Side-chain substitutions in a minibinder for the 4'-phosphopantetheinyl transferase psf-1

The target was the 4'-phosphopantetheinyl transferase psf-1 from Clostridia.

Target sequence: MYLHKVVNLDKNLSKVQKNKELHKAEFNLLEENLIKEFRLKKEDLKYMIGLNGKPCLKKGSPFFSISYCDNIVVCIISERNVGIDIEDIKEANKFIVNKALTQKEKIQLSSLNMDRNEYFFRIWTLKEALLKNIGHGLSYGIKNIEFDIKDDIDCNLNGFRFKQEKVSIRDKEYIISIAWGDIDERY

Starting binder sequence: MVFTSEEIKKLYEVLEKEIRKSGDEDFLAFYNYSGGNTAFQYYAIELLMQSGEFEKIAKKVKE

The predicted pose of the binder on its target:
């Protein structure tokens, strides 16, 4: 479904240097698999940047999305438009929660038997994966996206499918969310 | 404009510097909280495209 890699990072690197290595690892993972699994040539590895800031292949397909958290990179390649996001489960910052969640999403936690930090990152990664998928994201406002995760993953925006999982890597927990265009809606 | 992956990685380095210099406190709060991950780099580029500043920055990266 998606690919992942745990990157060896030099402990002495600065945050900026670590991000540089992670961006390198993301594109290495992506491009290796575009060549090996999708039969692209090196000269096909040219990109354009869409209005939402997401890079895409100049040749148009396949679609892809990349993300990293800590020393873990994830990549998904798909025949449909796709977004992926990975985050560690950490203490949810109250300021960010208030900026990111709708009132219904805040209330939904009380009806779930779930840790509040895990809940926040399940919503957060879904919103990030969706925003990576859609072409007009930032002025839309993160609060205009609303998820219900009581049973299945349900979104106030139509035309998408979602998958989410919690994974344990080296005794730390992460949430990974994926958003696809559900049906080719033909724009 | 067409990019190699090397040019995109360099663009992300430039963007990180510009984001940290911006005065937009809400934007900085989200950026710092996300740790500068790939999703937030996309949002930074989208903002620059909306403001008309993206092409200037992209041209410098390709030089």

Every structure and binding outcome described here came from computation, and none was measured experimentally.

With F to M at position 3, D to E at 26, N to M at 37 and F to Q at 54, predicted affinity fell below that of the starting binder, which remained the reference. Positions 3 and 26 kept their partners, but M37 lost the hydrogen bond to target E87, and Q54 drew away from target I49. The blame could not be assigned to one substitution.

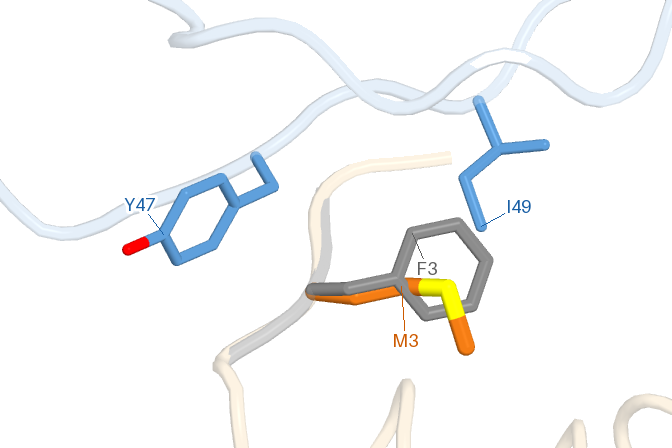
F to M at position 3 beside target Y47 and I49, with the old side chain gray, the new one orange and target residues blue. In every panel, a dashed line is a polar contact in that particular model; the description keeps to bonds found in a majority of the models.

G to S at position 35 with M to I at 49 was predicted to enhance affinity, and this design became the reference. Glycine's backbone had bonded to target K15, whereas serine touched target C69 and bonded to E87 through both backbone and side chain. Binder I49 kept only its contact with target L51. A better-anchored loop was a plausible cause, although neither substitution was tested alone.

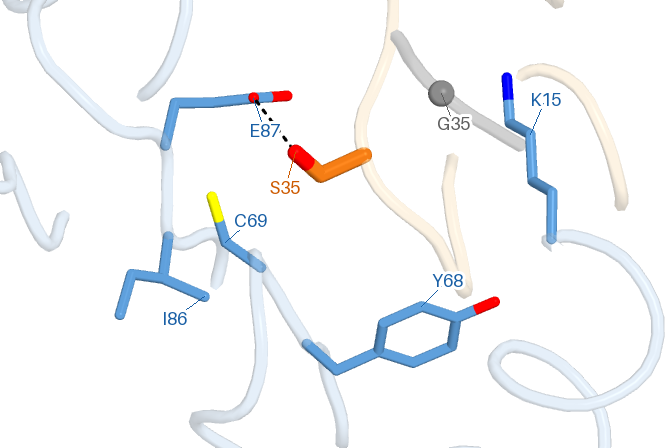
G to S at position 35, with target K15, Y68, C69 and E87.

Our calculations indicated that A to L at position 39 with F to M at 54 disfavored complex formation. Leucine lay against target E128, L131 and K132 but lacked alanine's backbone bond to E128, while methionine only grazed target I49. Binder F40 and Y43 also lost contacts, suggesting that helix 3 was less well seated.

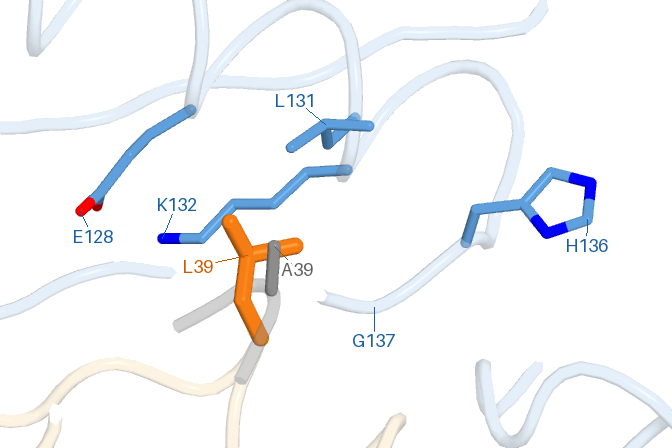
A to L at position 39, with target E128, L131 and K132.

After Y to L at position 12, predicted affinity stayed about the same, and the reference stood. Leucine rested against target H23 as tyrosine had, so this contact apparently needed no aromatic ring.

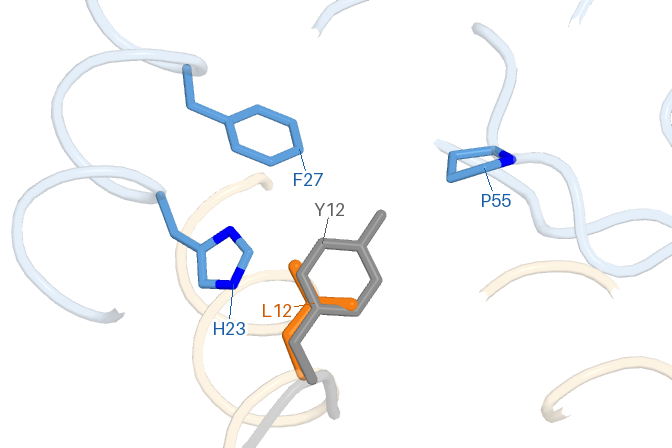
Y to L at position 12, with target H23 and F27.

I to M at position 8 was predicted to improve on the reference, and was carried forward. The flexible methionine kept isoleucine's contacts with target F27 and Y47 and also reached I49. Nearby, binder L11 met target I49 and binder Y12 met target F27. Helix 1 may have settled more favorably, but the contacts were an incomplete explanation, since position 8 had also reached target I49 in the preceding design without benefit.

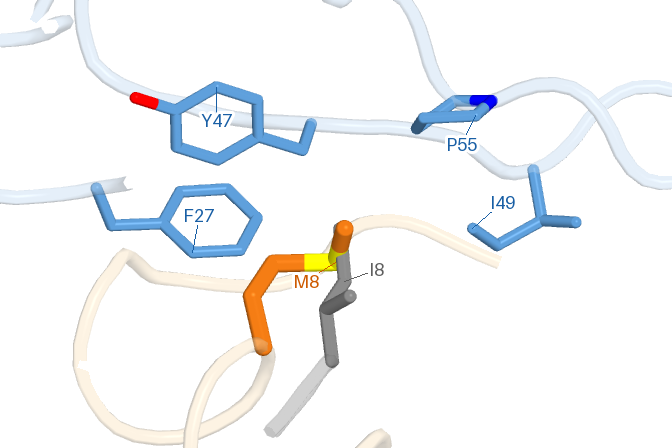
I to M at position 8, with target F27, Y47 and I49.

In our calculations, S to T at position 5, M to H at 8, Y to E at 12 and Y to F at 42 together strongly disfavored binding. The binder shifted on the target. T5 lost the hydrogen bond to target E31, H8 left target F27 and Y47, E12 found no stable partner, and F42 left target G53, K54 and P55. Polar side chains probably suited the aromatic patch under helix 1 poorly, though the shift obscured individual effects.

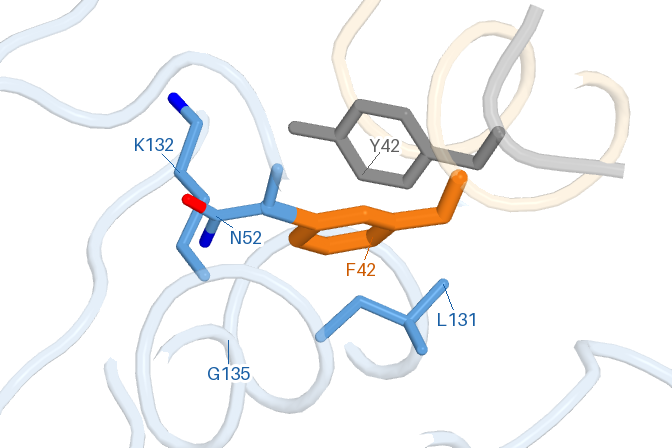
Y to F at position 42, with target N52, L131, K132 and G135 and the old binder overlaid on the new pose.

With A to P at position 39, expected affinity hardly moved, and the reference was kept. Proline, which has no amide hydrogen, lost the backbone bond to target E128 but fitted against E128, L131 and K132. That bond therefore seemed dispensable when a compact residue filled the site.

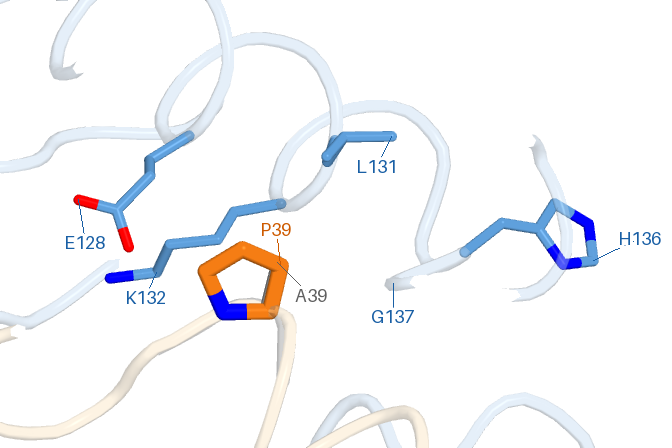
A to P at position 39, with target E128, L131 and K132.

G to S at position 36 was predicted to reduce affinity sharply. Glycine's backbone had bonded to target S67 and to the backbone of Y68. Serine bonded to target S67 and E87 but lost Y68, and neighboring binder N37 lost its contacts with target E26 and I66. The loop probably needed glycine's small size or backbone freedom to lie against this strand, and new hydrogen bonds did not compensate.

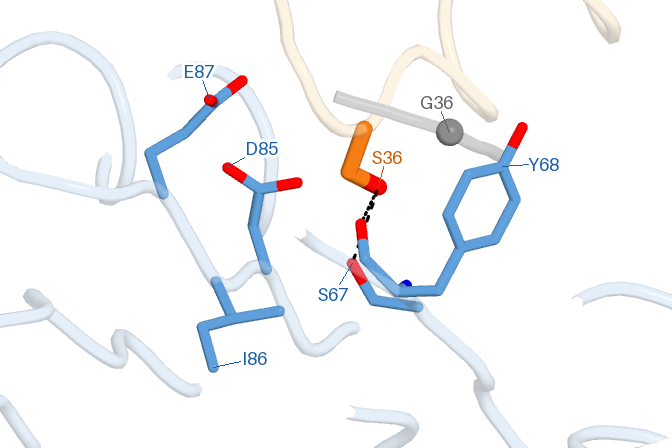
G to S at position 36, with target S67, Y68 and E87.

Our calculations indicated that Y to F at position 33 was roughly neutral, leaving the reference unchanged. The hydrogen bonds to the backbone of target E91 and N93 vanished, but the ring stayed among K90, I96, F120 and F121 and added A92 and W124. Filling this largely hydrophobic pocket appeared to matter more than keeping the hydroxyl.

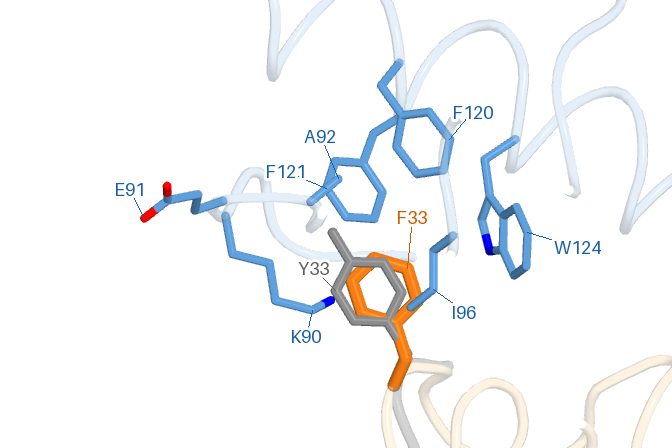
Y to F at position 33, with target K90, E91, I96, F120, F121 and W124.

Following E to A at position 46, predicted affinity again held steady, and the substitution was not retained. Alanine still touched target N52, suggesting that glutamate's length and charge added little.

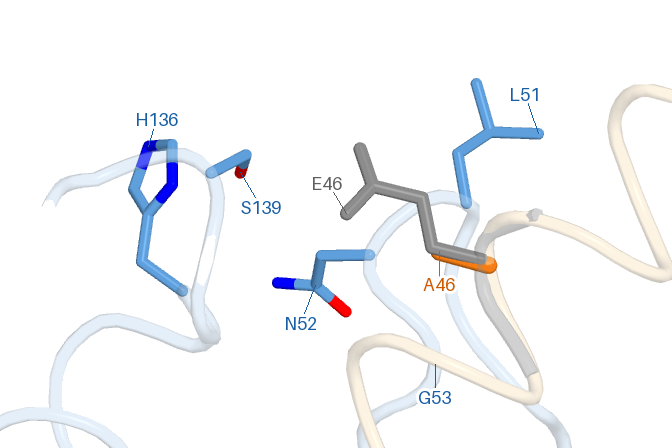
E to A at position 46, with target L51, N52 and G53.

M to V at position 1, K to A at 9, D to Y at 26 and A to R at 39 were together predicted to weaken binding. Position 1 remained peripheral, A9 lost the hydrogen bond to target N28, and Y26 gave up the salt bridge to target K99. Arginine formed a salt bridge with target E128, but binder S34 and F40 lost their contacts with that residue, so the new ion pair may have come at its neighbors' expense.

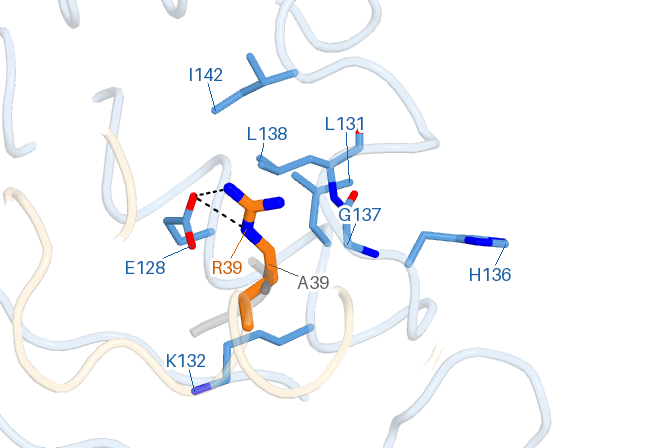
A to R at position 39, with target E128, L131 and K132.

The calculations indicated that K to V at position 9, N to D at 37, A to V at 39 and E to S at 46 jointly favored complex formation, making this design the reference. V9 lay against target K20, H23 and K24, having left F27 and N28. D37 lined target I66, S67 and Y68, although its charge sat near target E26, to which asparagine had bonded. V39 kept the backbone bond to target E128 and added G137, while S46 stayed against target N52. Closer packing may have outweighed the repulsion, but no substitution could be credited alone.

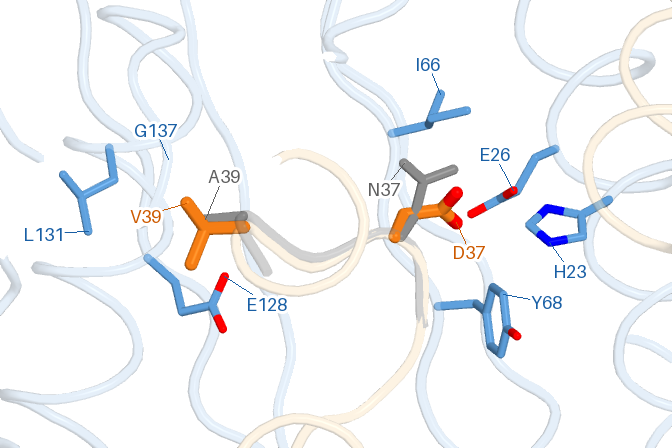
N to D at position 37 and A to V at 39, with target E26, I66, Y68, E128, L131 and G137.

With D to E at position 37, predicted affinity was essentially unchanged, and aspartate stayed. Glutamate kept the same partners and added a hydrogen bond to target H23, but it also pressed against the like-charged target E26. These effects may have cancelled.

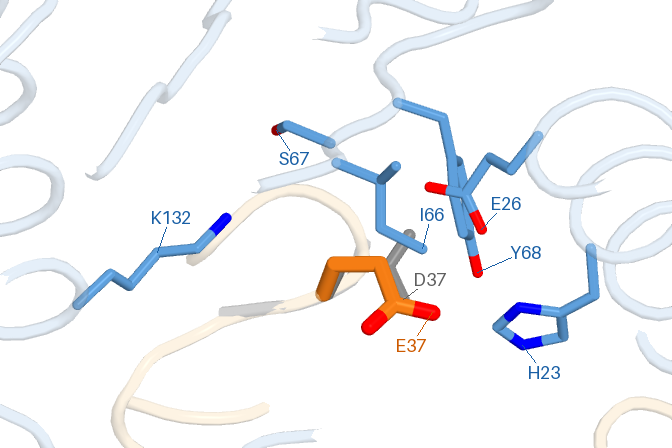
D to E at position 37, with target H23, E26, I66, S67 and Y68.

F to W at position 27, F to W at 40, I to R at 45 and I to Q at 49 were predicted to bind less well than the reference. W27 found no lasting partner, and W40 lost phenylalanine's contacts with target W124 and L138. R45 bonded to the backbone of target G53, and Q49 to that of target I49 and G50, leaving L51. The added polar bonds apparently could not replace the lost hydrophobic packing.

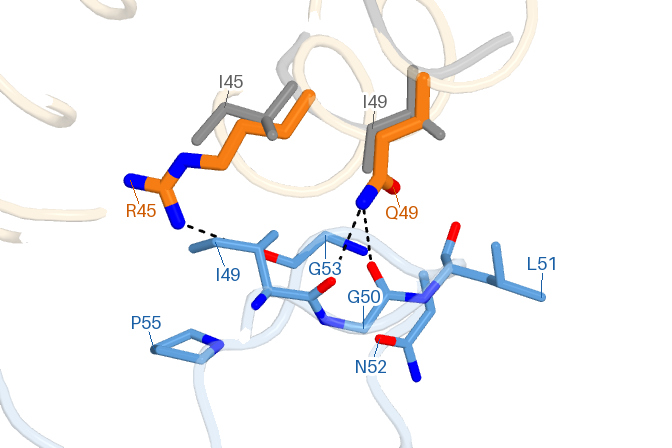
I to Q at position 49 and I to R at 45, with target I49, G50, L51 and G53.

Our calculations indicated that F to H at position 27 with D to E at 37 disfavored binding. Glutamate made the same contacts as when it had been neutral alone, which pointed to histidine as the likelier cause. Yet histidine engaged target L138 more than phenylalanine had, so its contacts did not explain the decline.

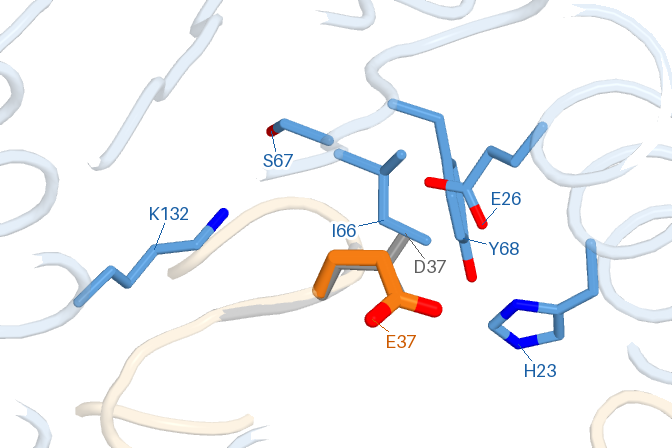
D to E at position 37, with target H23, E26, I66, S67 and Y68.

After M to L at position 1 and M to A at 8, expected affinity was about level, and the reference remained. L1 only brushed target Y47 and M48, as before. Alanine kept target F27 but lost Y47 and I49, while binder S35 and T38 gained hydrogen bonds to target D85 and E128, respectively. Either those gains compensated or methionine's long reach was not essential.

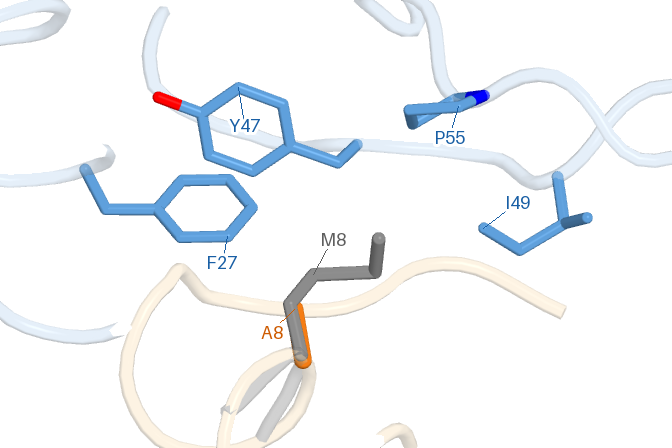
M to A at position 8, with target F27, Y47 and I49.

E to T at position 13, Y to L at 33, S to A at 35 and Y to T at 42 were predicted to lower affinity. T13 lost the salt bridge to target K20, L33 no longer reached target N93 or I96, and A35 lost the bonds to target E87. T42 kept target G53 but not K54, P55 or K132. Each side chain was smaller, and the losses probably accumulated.

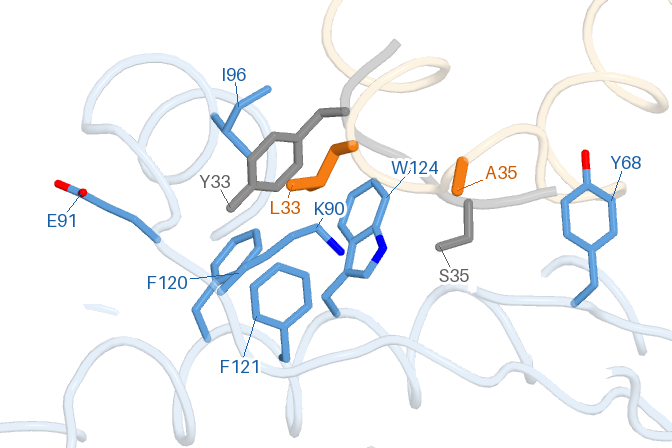
Y to L at position 33 and S to A at 35, with target Y68, K90, I96, F120 and F121.

By our calculations, F to V at position 30, S to V at 35, G to I at 36 and D to E at 37 strongly disfavored complex formation. V30 lost target K99 and W124. V35 and I36 merely skimmed target Y68, their hydrogen bonds gone, and E37 made no persistent contact. Branched side chains probably pushed the loop away, consistent with the earlier penalty for replacing G36.

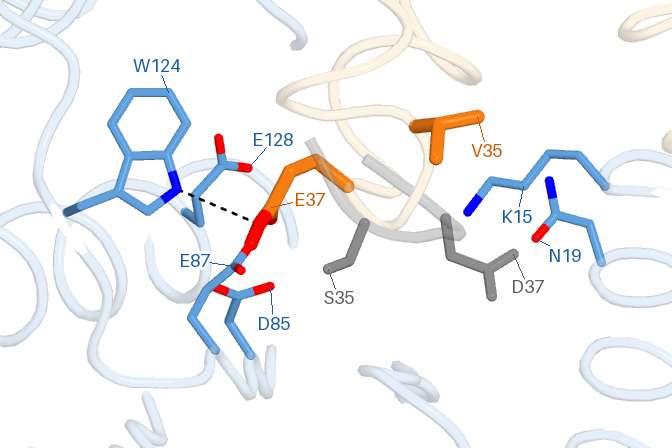
D to E at position 37 and S to V at 35, with target K15, N19, E87 and E128 and the old binder overlaid on the new pose.

The best design was thus the last reference, which differed from the start by M8, V9, S35, D37, V39, S46 and I49. It was predicted to bind far better than the starting binder, with a confidently modelled interface.

Final binder sequence: MVFTSEEMVKLYEVLEKEIRKSGDEDFLAFYNYSSGDTVFQYYAISLLIQSGEFEKIAKKVKE

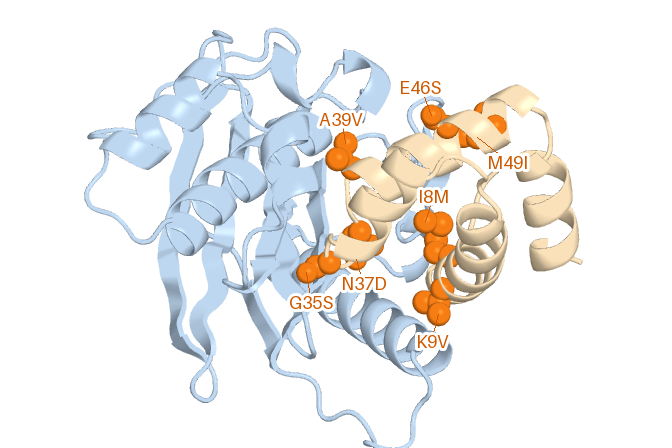
The final complex, with the target pale blue, the binder pale orange and side chains that differ from the start shown as orange spheres.

For this target, the predictions favored a closely fitting loop flanked by hydrophobic contacts. The clearest requirement was glycine at binder position 36, against target Y68. Beside it, the favored designs had serine at 35 bonding to target E87, and either acidic residue at 37. Position 33 accepted either tyrosine or phenylalanine in the pocket of target I96, F120 and F121. Position 39 suited compact alanine, valine or proline, and position 8 suited methionine or alanine against target F27. Positions 12 and 46 tolerated leucine and alanine, respectively.

On weaker evidence from combined substitutions, the predictions favored keeping binder F27, the rings of F30 and F40 against target W124, Y42 against target G53 to P55, isoleucines at 45 and 49, and the salt bridges from binder E13 and D26 to target K20 and K99. They argued against any side chain at 36, long side chains at 39, and exchanging hydrophobic packing for extra polar bonds.